A nanobody against a fungal cofilin

Target, cofilin from Basidiomycota: MYRLDRKSKYIIYAISDDSKEIVVEKVSEAQSYDDFLEDLPSGSCRYAVYDFEYCAEETEGKRNKLCFFTWSPDDAKIKNKMVYAASKRALREALVGIALEIQGTDASEVAYQTVLEKALKR

Starting nanobody: QVQLQESGGGLVQAGGSLRLSCAVSGISSPLNFMYWYRQAPGKQRELVAIITIGGFASYADSAKGRFTISRDNTKNTVYLQMDNLKPEDTAVYYCNADYGGRDYWGQGTQVTVSS

The site combined a helical face of cofilin, from Lys79 to Glu93, with the loop from Asp17 to Glu21 and the strand residue Ile22. On the helix, nonpolar Met82, Val83 and Ala86 lay between the charges of Lys79 and Arg89. Nothing was tested at the bench, and all structures and binding effects described here were computed.

Each mutant was compared with the parent sequence, meaning the best design up to that point. All swaps were in the nanobody, which is numbered sequentially along its chain.

1. Isoleucine in place of Thr52 (CDR2), with glutamine in place of Asp98 (CDR3), ranked far worse. Thr52 had rested against cofilin's Ala86, while Asp98 had only grazed its Lys79. The mutant could not be placed reliably on the target, and either the lost hydroxyl or the lost charge may have been responsible.

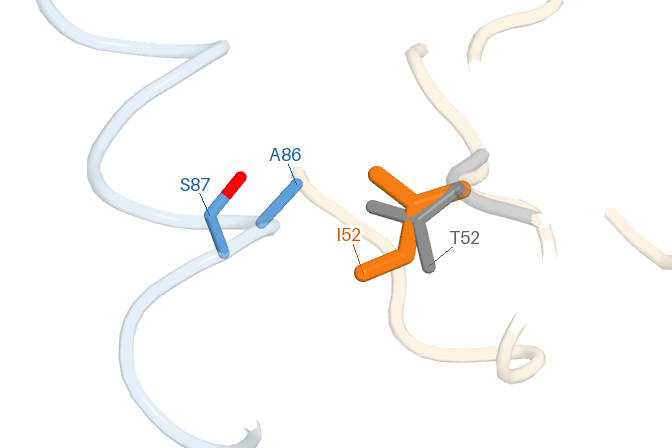
Isoleucine (orange) in place of Thr52 (gray), with target residues Ala86 and Ser87 (blue). Only one of the repeated predictions is pictured each time, with dashes for its possible hydrogen bonds; the text goes by what most predictions agree on, which may be fewer bonds.

2. Methionine in place of Tyr35 (CDR1), leucine in place of Phe56 and phenylalanine in place of Tyr59 (both CDR2) lowered predicted affinity. The binding position became uncertain. Two rings that had lain against the target helix were gone, Tyr35 from Lys79 and Phe56 from Arg89 and Ala90, but their effects could not be separated.

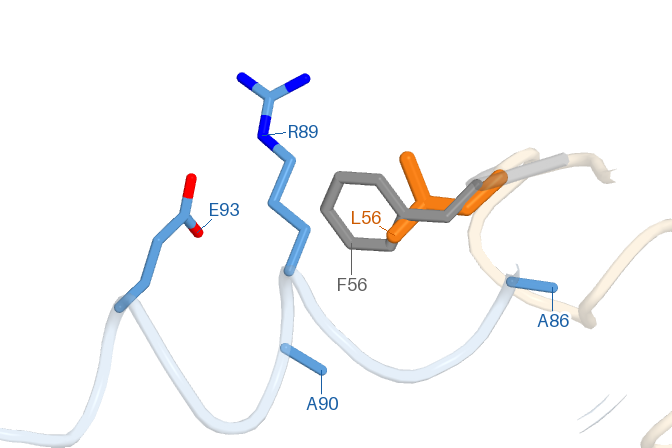
Leucine in place of Phe56, with target residues Ala86, Arg89, Ala90 and Glu93.

3. Histidine in place of Tyr35, alone, was expected to hurt greatly. No dependable complex emerged. Tyrosine offers a broad face to the hydrocarbon stem of cofilin's Lys79, and a smaller, more polar ring probably covered it poorly.

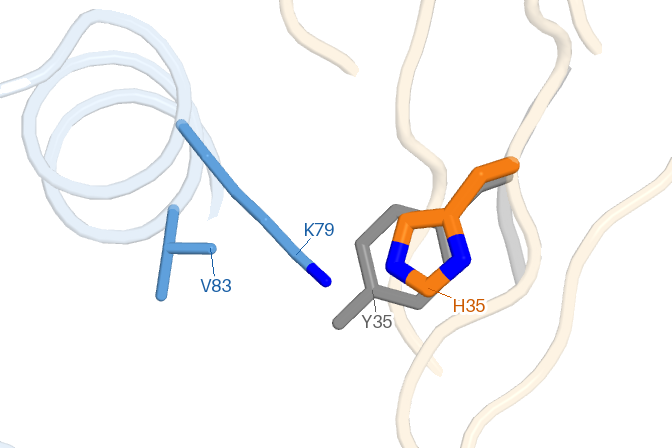
Histidine in place of Tyr35, with target residues Lys79 and Val83.

4. With lysine in place of Phe33 (CDR1), predicted affinity was much lower. The ring had spanned the target's Ser19 and Val83, whereas the mutant found no convincing fit. A positive charge may have been unwelcome beside a valine, on a surface already bearing lysines.

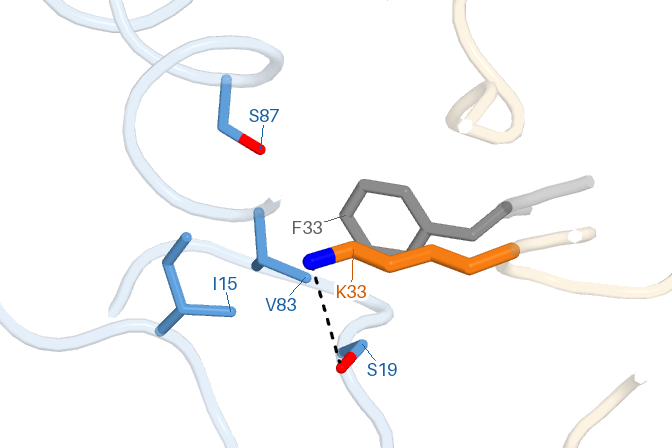
Lysine in place of Phe33, with target residues Ile15, Ser19, Val83 and Ser87.

5. Tryptophan in place of Phe56 left the ranking essentially unchanged. The larger ring still lay against cofilin's Arg89 but gave up Ala90, so its extra area apparently added nothing. The parent sequence was retained.

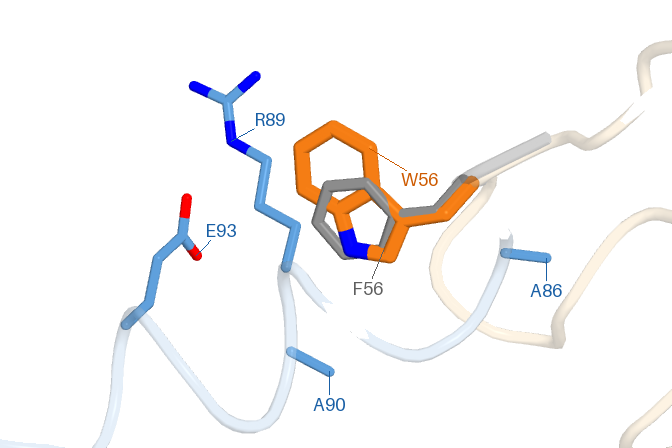
Tryptophan in place of Phe56, with target residues Ala86, Arg89, Ala90 and Glu93.

6. Valine in place of Tyr35, isoleucine in place of Tyr59 and asparagine in place of Asp98 together ranked far worse. The complex was poorly defined. Tyr59 had scarcely reached the target's Met82, so the likelier causes were the ring and the acid removed near its Lys79.

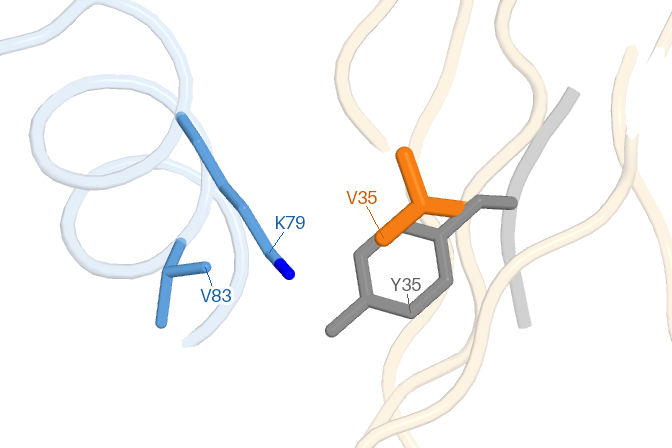
Valine in place of Tyr35, with target residues Lys79 and Val83.

7. Arginine in place of Gly101 (CDR3) was expected to help, and this mutant became the parent sequence. Neither residue held a steady contact with cofilin, so direct interactions did not explain the gain.

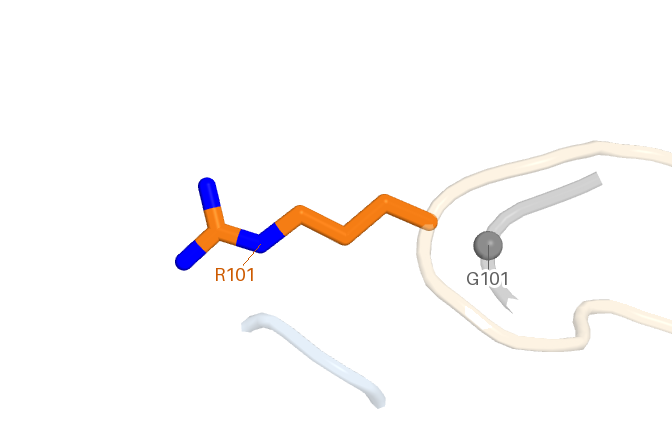
Arginine in place of Gly101, with no target residue near enough to be drawn.

8. Leucine in place of Phe33, tryptophan in place of Phe56 and lysine in place of Ser58 (CDR2) gave much lower predicted affinity. No trustworthy arrangement was found. The tryptophan had been neutral alone, which cast suspicion on the other swaps. Phe33 had covered cofilin's Ile15, Ser19 and Val83. Ser58 had hydrogen-bonded to the backbone of its Met82 while nestling against Ala85 and Ala86, where a lysine might not fit.

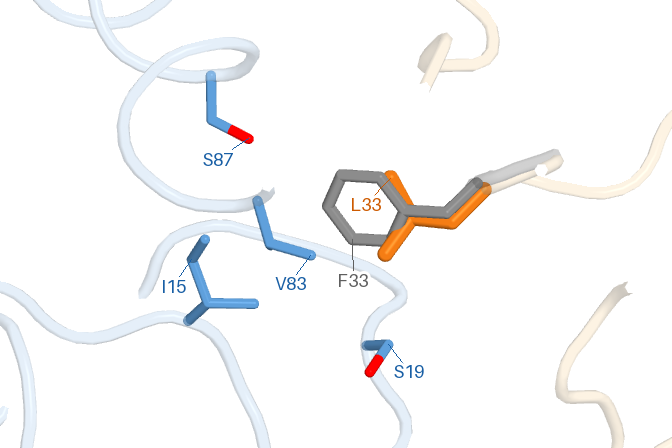
Leucine in place of Phe33, laid onto the earlier design's pose, with target residues Ile15, Ser19, Val83 and Ser87.

9. A mutant with phenylalanine in place of Ile50, aspartate in place of Ala57 and arginine in place of Ser58, all in CDR2, ranked far worse. Its position on cofilin was unresolved. Ile50 had sat against the target's Met82 and Val83, and enlarging both it and Ser58 plausibly crowded the helix. Ala57 had only brushed Ala86 there.

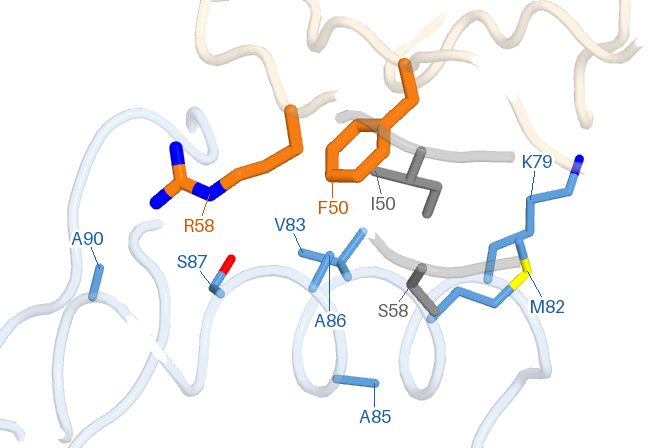
Phenylalanine in place of Ile50 and arginine in place of Ser58, with the target helix including Met82, Val83 and Ala86.

10. Methionine in place of Ser58, with phenylalanine in place of Asn96 (CDR3), was expected to hurt badly. The model gave no reliable complex. Methionine cannot reproduce serine's hydrogen bond to the target backbone, although new bulk at position 96, on the fringe of cofilin's Lys79, may also have mattered.

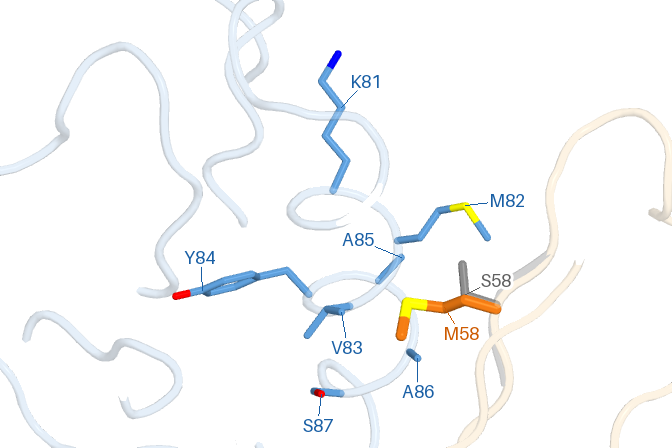
Methionine in place of Ser58, laid onto the earlier design's pose, with target residues Lys81 to Ser87.

11. Predicted affinity fell sharply with asparagine in place of Tyr59 and serine in place of Asp98. The binding mode became doubtful. In this parent sequence Asp98 formed a salt bridge with the target's Lys79, and its loss seemed a likelier cause than the change at marginal Tyr59.

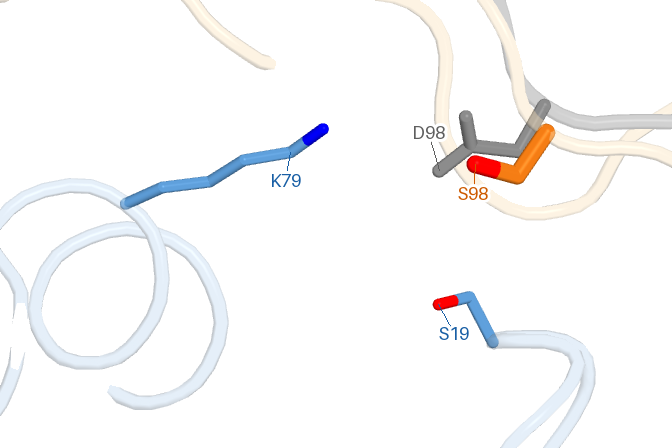
Serine in place of Asp98, with target residues Ser19 and Lys79.

12. Valine in place of Ile50, with glutamate in place of Asp98, ranked far better, and both swaps were carried forward. The longer acid kept the salt bridge to cofilin's Lys79 and added a hydrogen bond to its Ser19, linking helix and loop. Valine retained the target's Met82 but released Val83, which the nanobody's Tyr35 now met. The glutamate's reach offered a plausible explanation, though neither swap was tried alone.

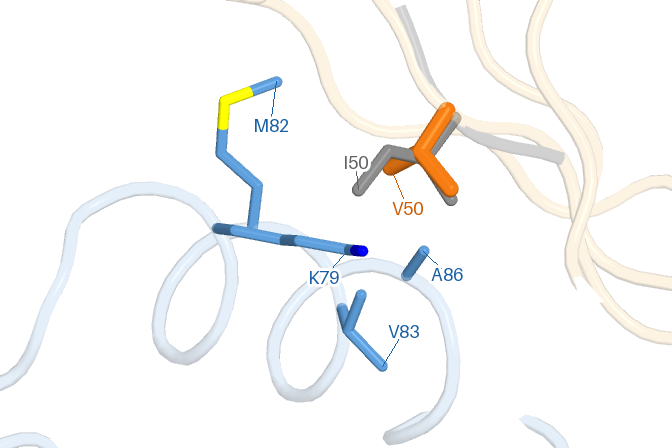
Valine in place of Ile50, with target residues Lys79, Met82, Val83 and Ala86.

13. Aspartate in place of Asn32 (CDR1) was expected to hurt. It stayed against cofilin's Lys20 but lost the hydrogen bond to the backbone of Ser19. The carboxylate cannot donate such a bond as the amide can, and nearby acids in the target loop may have repelled it.

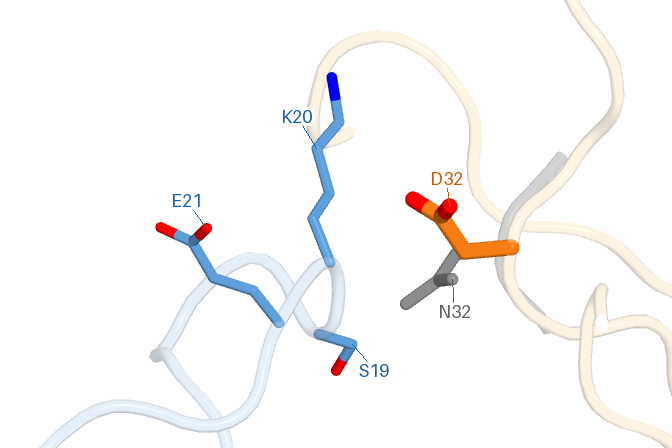
Aspartate in place of Asn32, with target residues Ser19, Lys20 and Glu21.

14. Tyrosine in place of Phe33, isoleucine in place of Val50 and phenylalanine in place of Ser58 ranked far worse. No credible docking remained. All three added bulk, but isoleucine had occupied position 50 in earlier parents. The ring replacing Ser58's bond to the target's Met82 was a stronger suspect, as was the new hydroxyl at position 33.

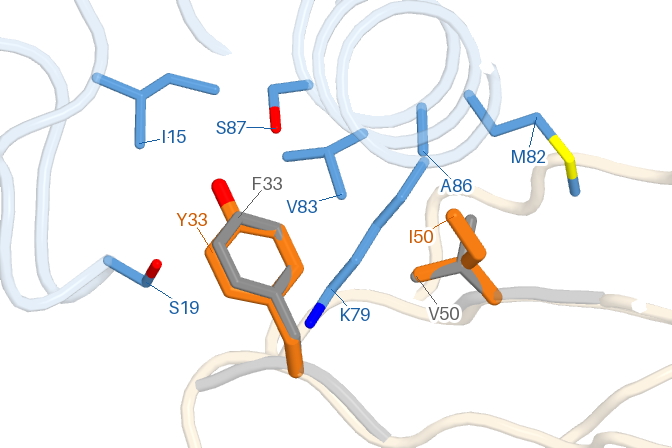
Tyrosine in place of Phe33 and isoleucine in place of Val50, laid onto the earlier design's pose, with target residues including Ser19, Met82 and Val83.

15. Serine in place of Asn32, asparagine in place of Phe33 and tryptophan in place of Gly54 (CDR2) raised predicted affinity, giving a new parent sequence. Glycine had made no lasting contact, whereas tryptophan spread across cofilin's Glu21, Ile22, Ser87 and Ala90. Ser32 hydrogen-bonded to the target backbone at Asp18, while Asn33 only skimmed Ser19 and Val83. Elsewhere, the nanobody's Ile53 reached Lys20 and its Asp103 paired with Lys79, though Ser58 no longer leaned on Met82. These gains presumably outweighed the loss of the Phe33 ring, but no single swap could be credited.

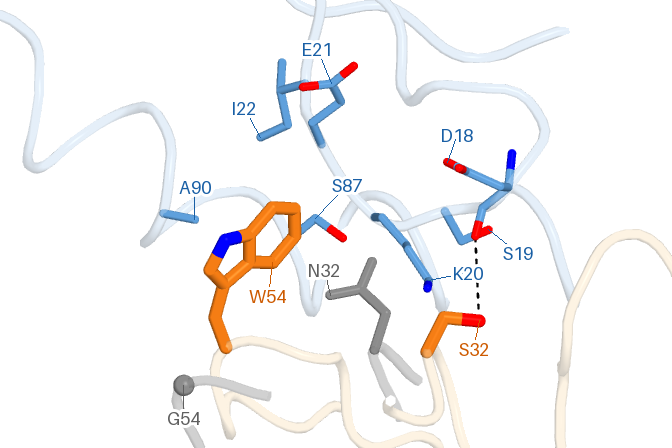
Serine in place of Asn32 and tryptophan in place of Gly54, with target residues Asp18 to Ile22, Ser87 and Ala90.

16. Threonine in place of Ser28 (CDR1), isoleucine in place of Val50 and asparagine in place of Thr52 ranked about level and were not kept. Position 28 stayed clear of cofilin. Ile50 extended to the target's Val83 and Ala86, Asn52 hydrogen-bonded to Ser87 and the Ala86 backbone, and Asn33 bonded to Ser19. Trp54 exchanged the target's Ser87 for Lys20. The added contacts brought no net gain, perhaps because new hydrogen bonds merely replaced those to water.

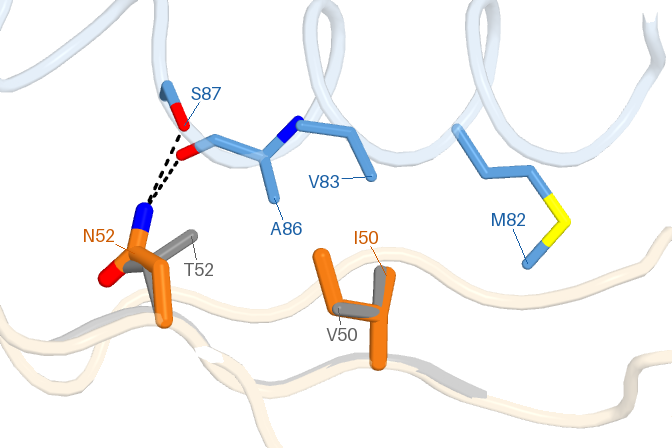
Isoleucine in place of Val50 and asparagine in place of Thr52, with target residues Met82, Val83, Ala86 and Ser87.

17. Proline in place of Ala57, with glycine in place of Arg101, made no real difference to predicted affinity, and the parent sequence stood. Like alanine, proline hardly met cofilin's Ala86. Arg101's faint contact with the target's Asp17 disappeared, and Ser58 settled back against Met82. The arginine thus appeared dispensable in this setting.

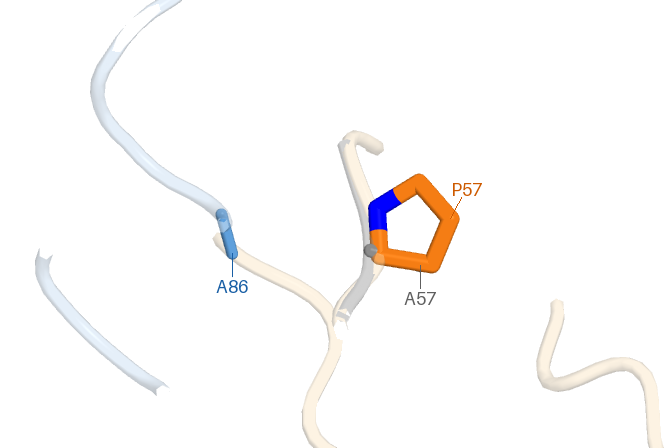
Proline in place of Ala57, with target residue Ala86.

The best design was mutant 15, which ranked far better than the start and had a confidently predicted interface. It carried the new residues Ser32, Asn33, Val50, Trp54, Glu98 and Arg101.

Final nanobody: QVQLQESGGGLVQAGGSLRLSCAVSGISSPLSNMYWYRQAPGKQRELVAVITIWGFASYADSAKGRFTISRDNTKNTVYLQMDNLKPEDTAVYYCNAEYGRRDYWGQGTQVTVSS

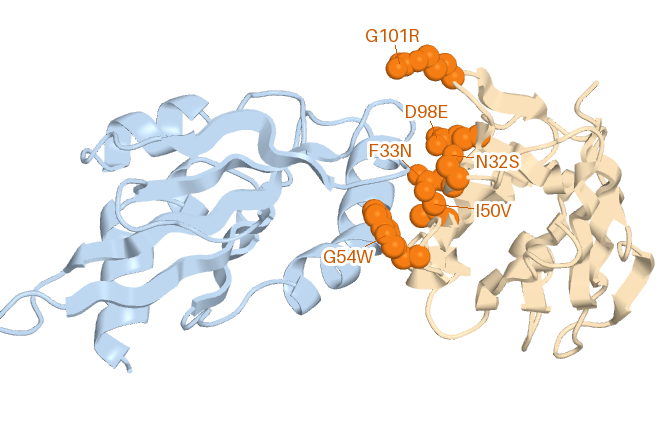
The final complex, with cofilin pale blue, the nanobody pale orange and side chains that differ from the start as orange spheres.

The predictions favored a binder that gripped both the helix and the loop. Around cofilin's Lys79 they favored tyrosine at nanobody position 35 and acids at 98 and 103, with Glu98 also reaching the loop. The target's Met82 to Ala86 suited compact side chains: framework Leu47, valine or isoleucine at 50, threonine or asparagine at 52, and a hydrogen-bonding serine at 58. Large rings found room at the edge, with Trp54 between helix and loop and phenylalanine or tryptophan at 56 against cofilin's Arg89. At position 32, a small neutral hydrogen-bond donor suited the target loop's backbone.

The clearest swaps to avoid were histidine at 35, lysine at 33 and aspartate at 32, each predicted to hurt on its own. Every mutant that enlarged Ser58 or removed the charge at 98 also ranked far worse, although each carried other swaps as well.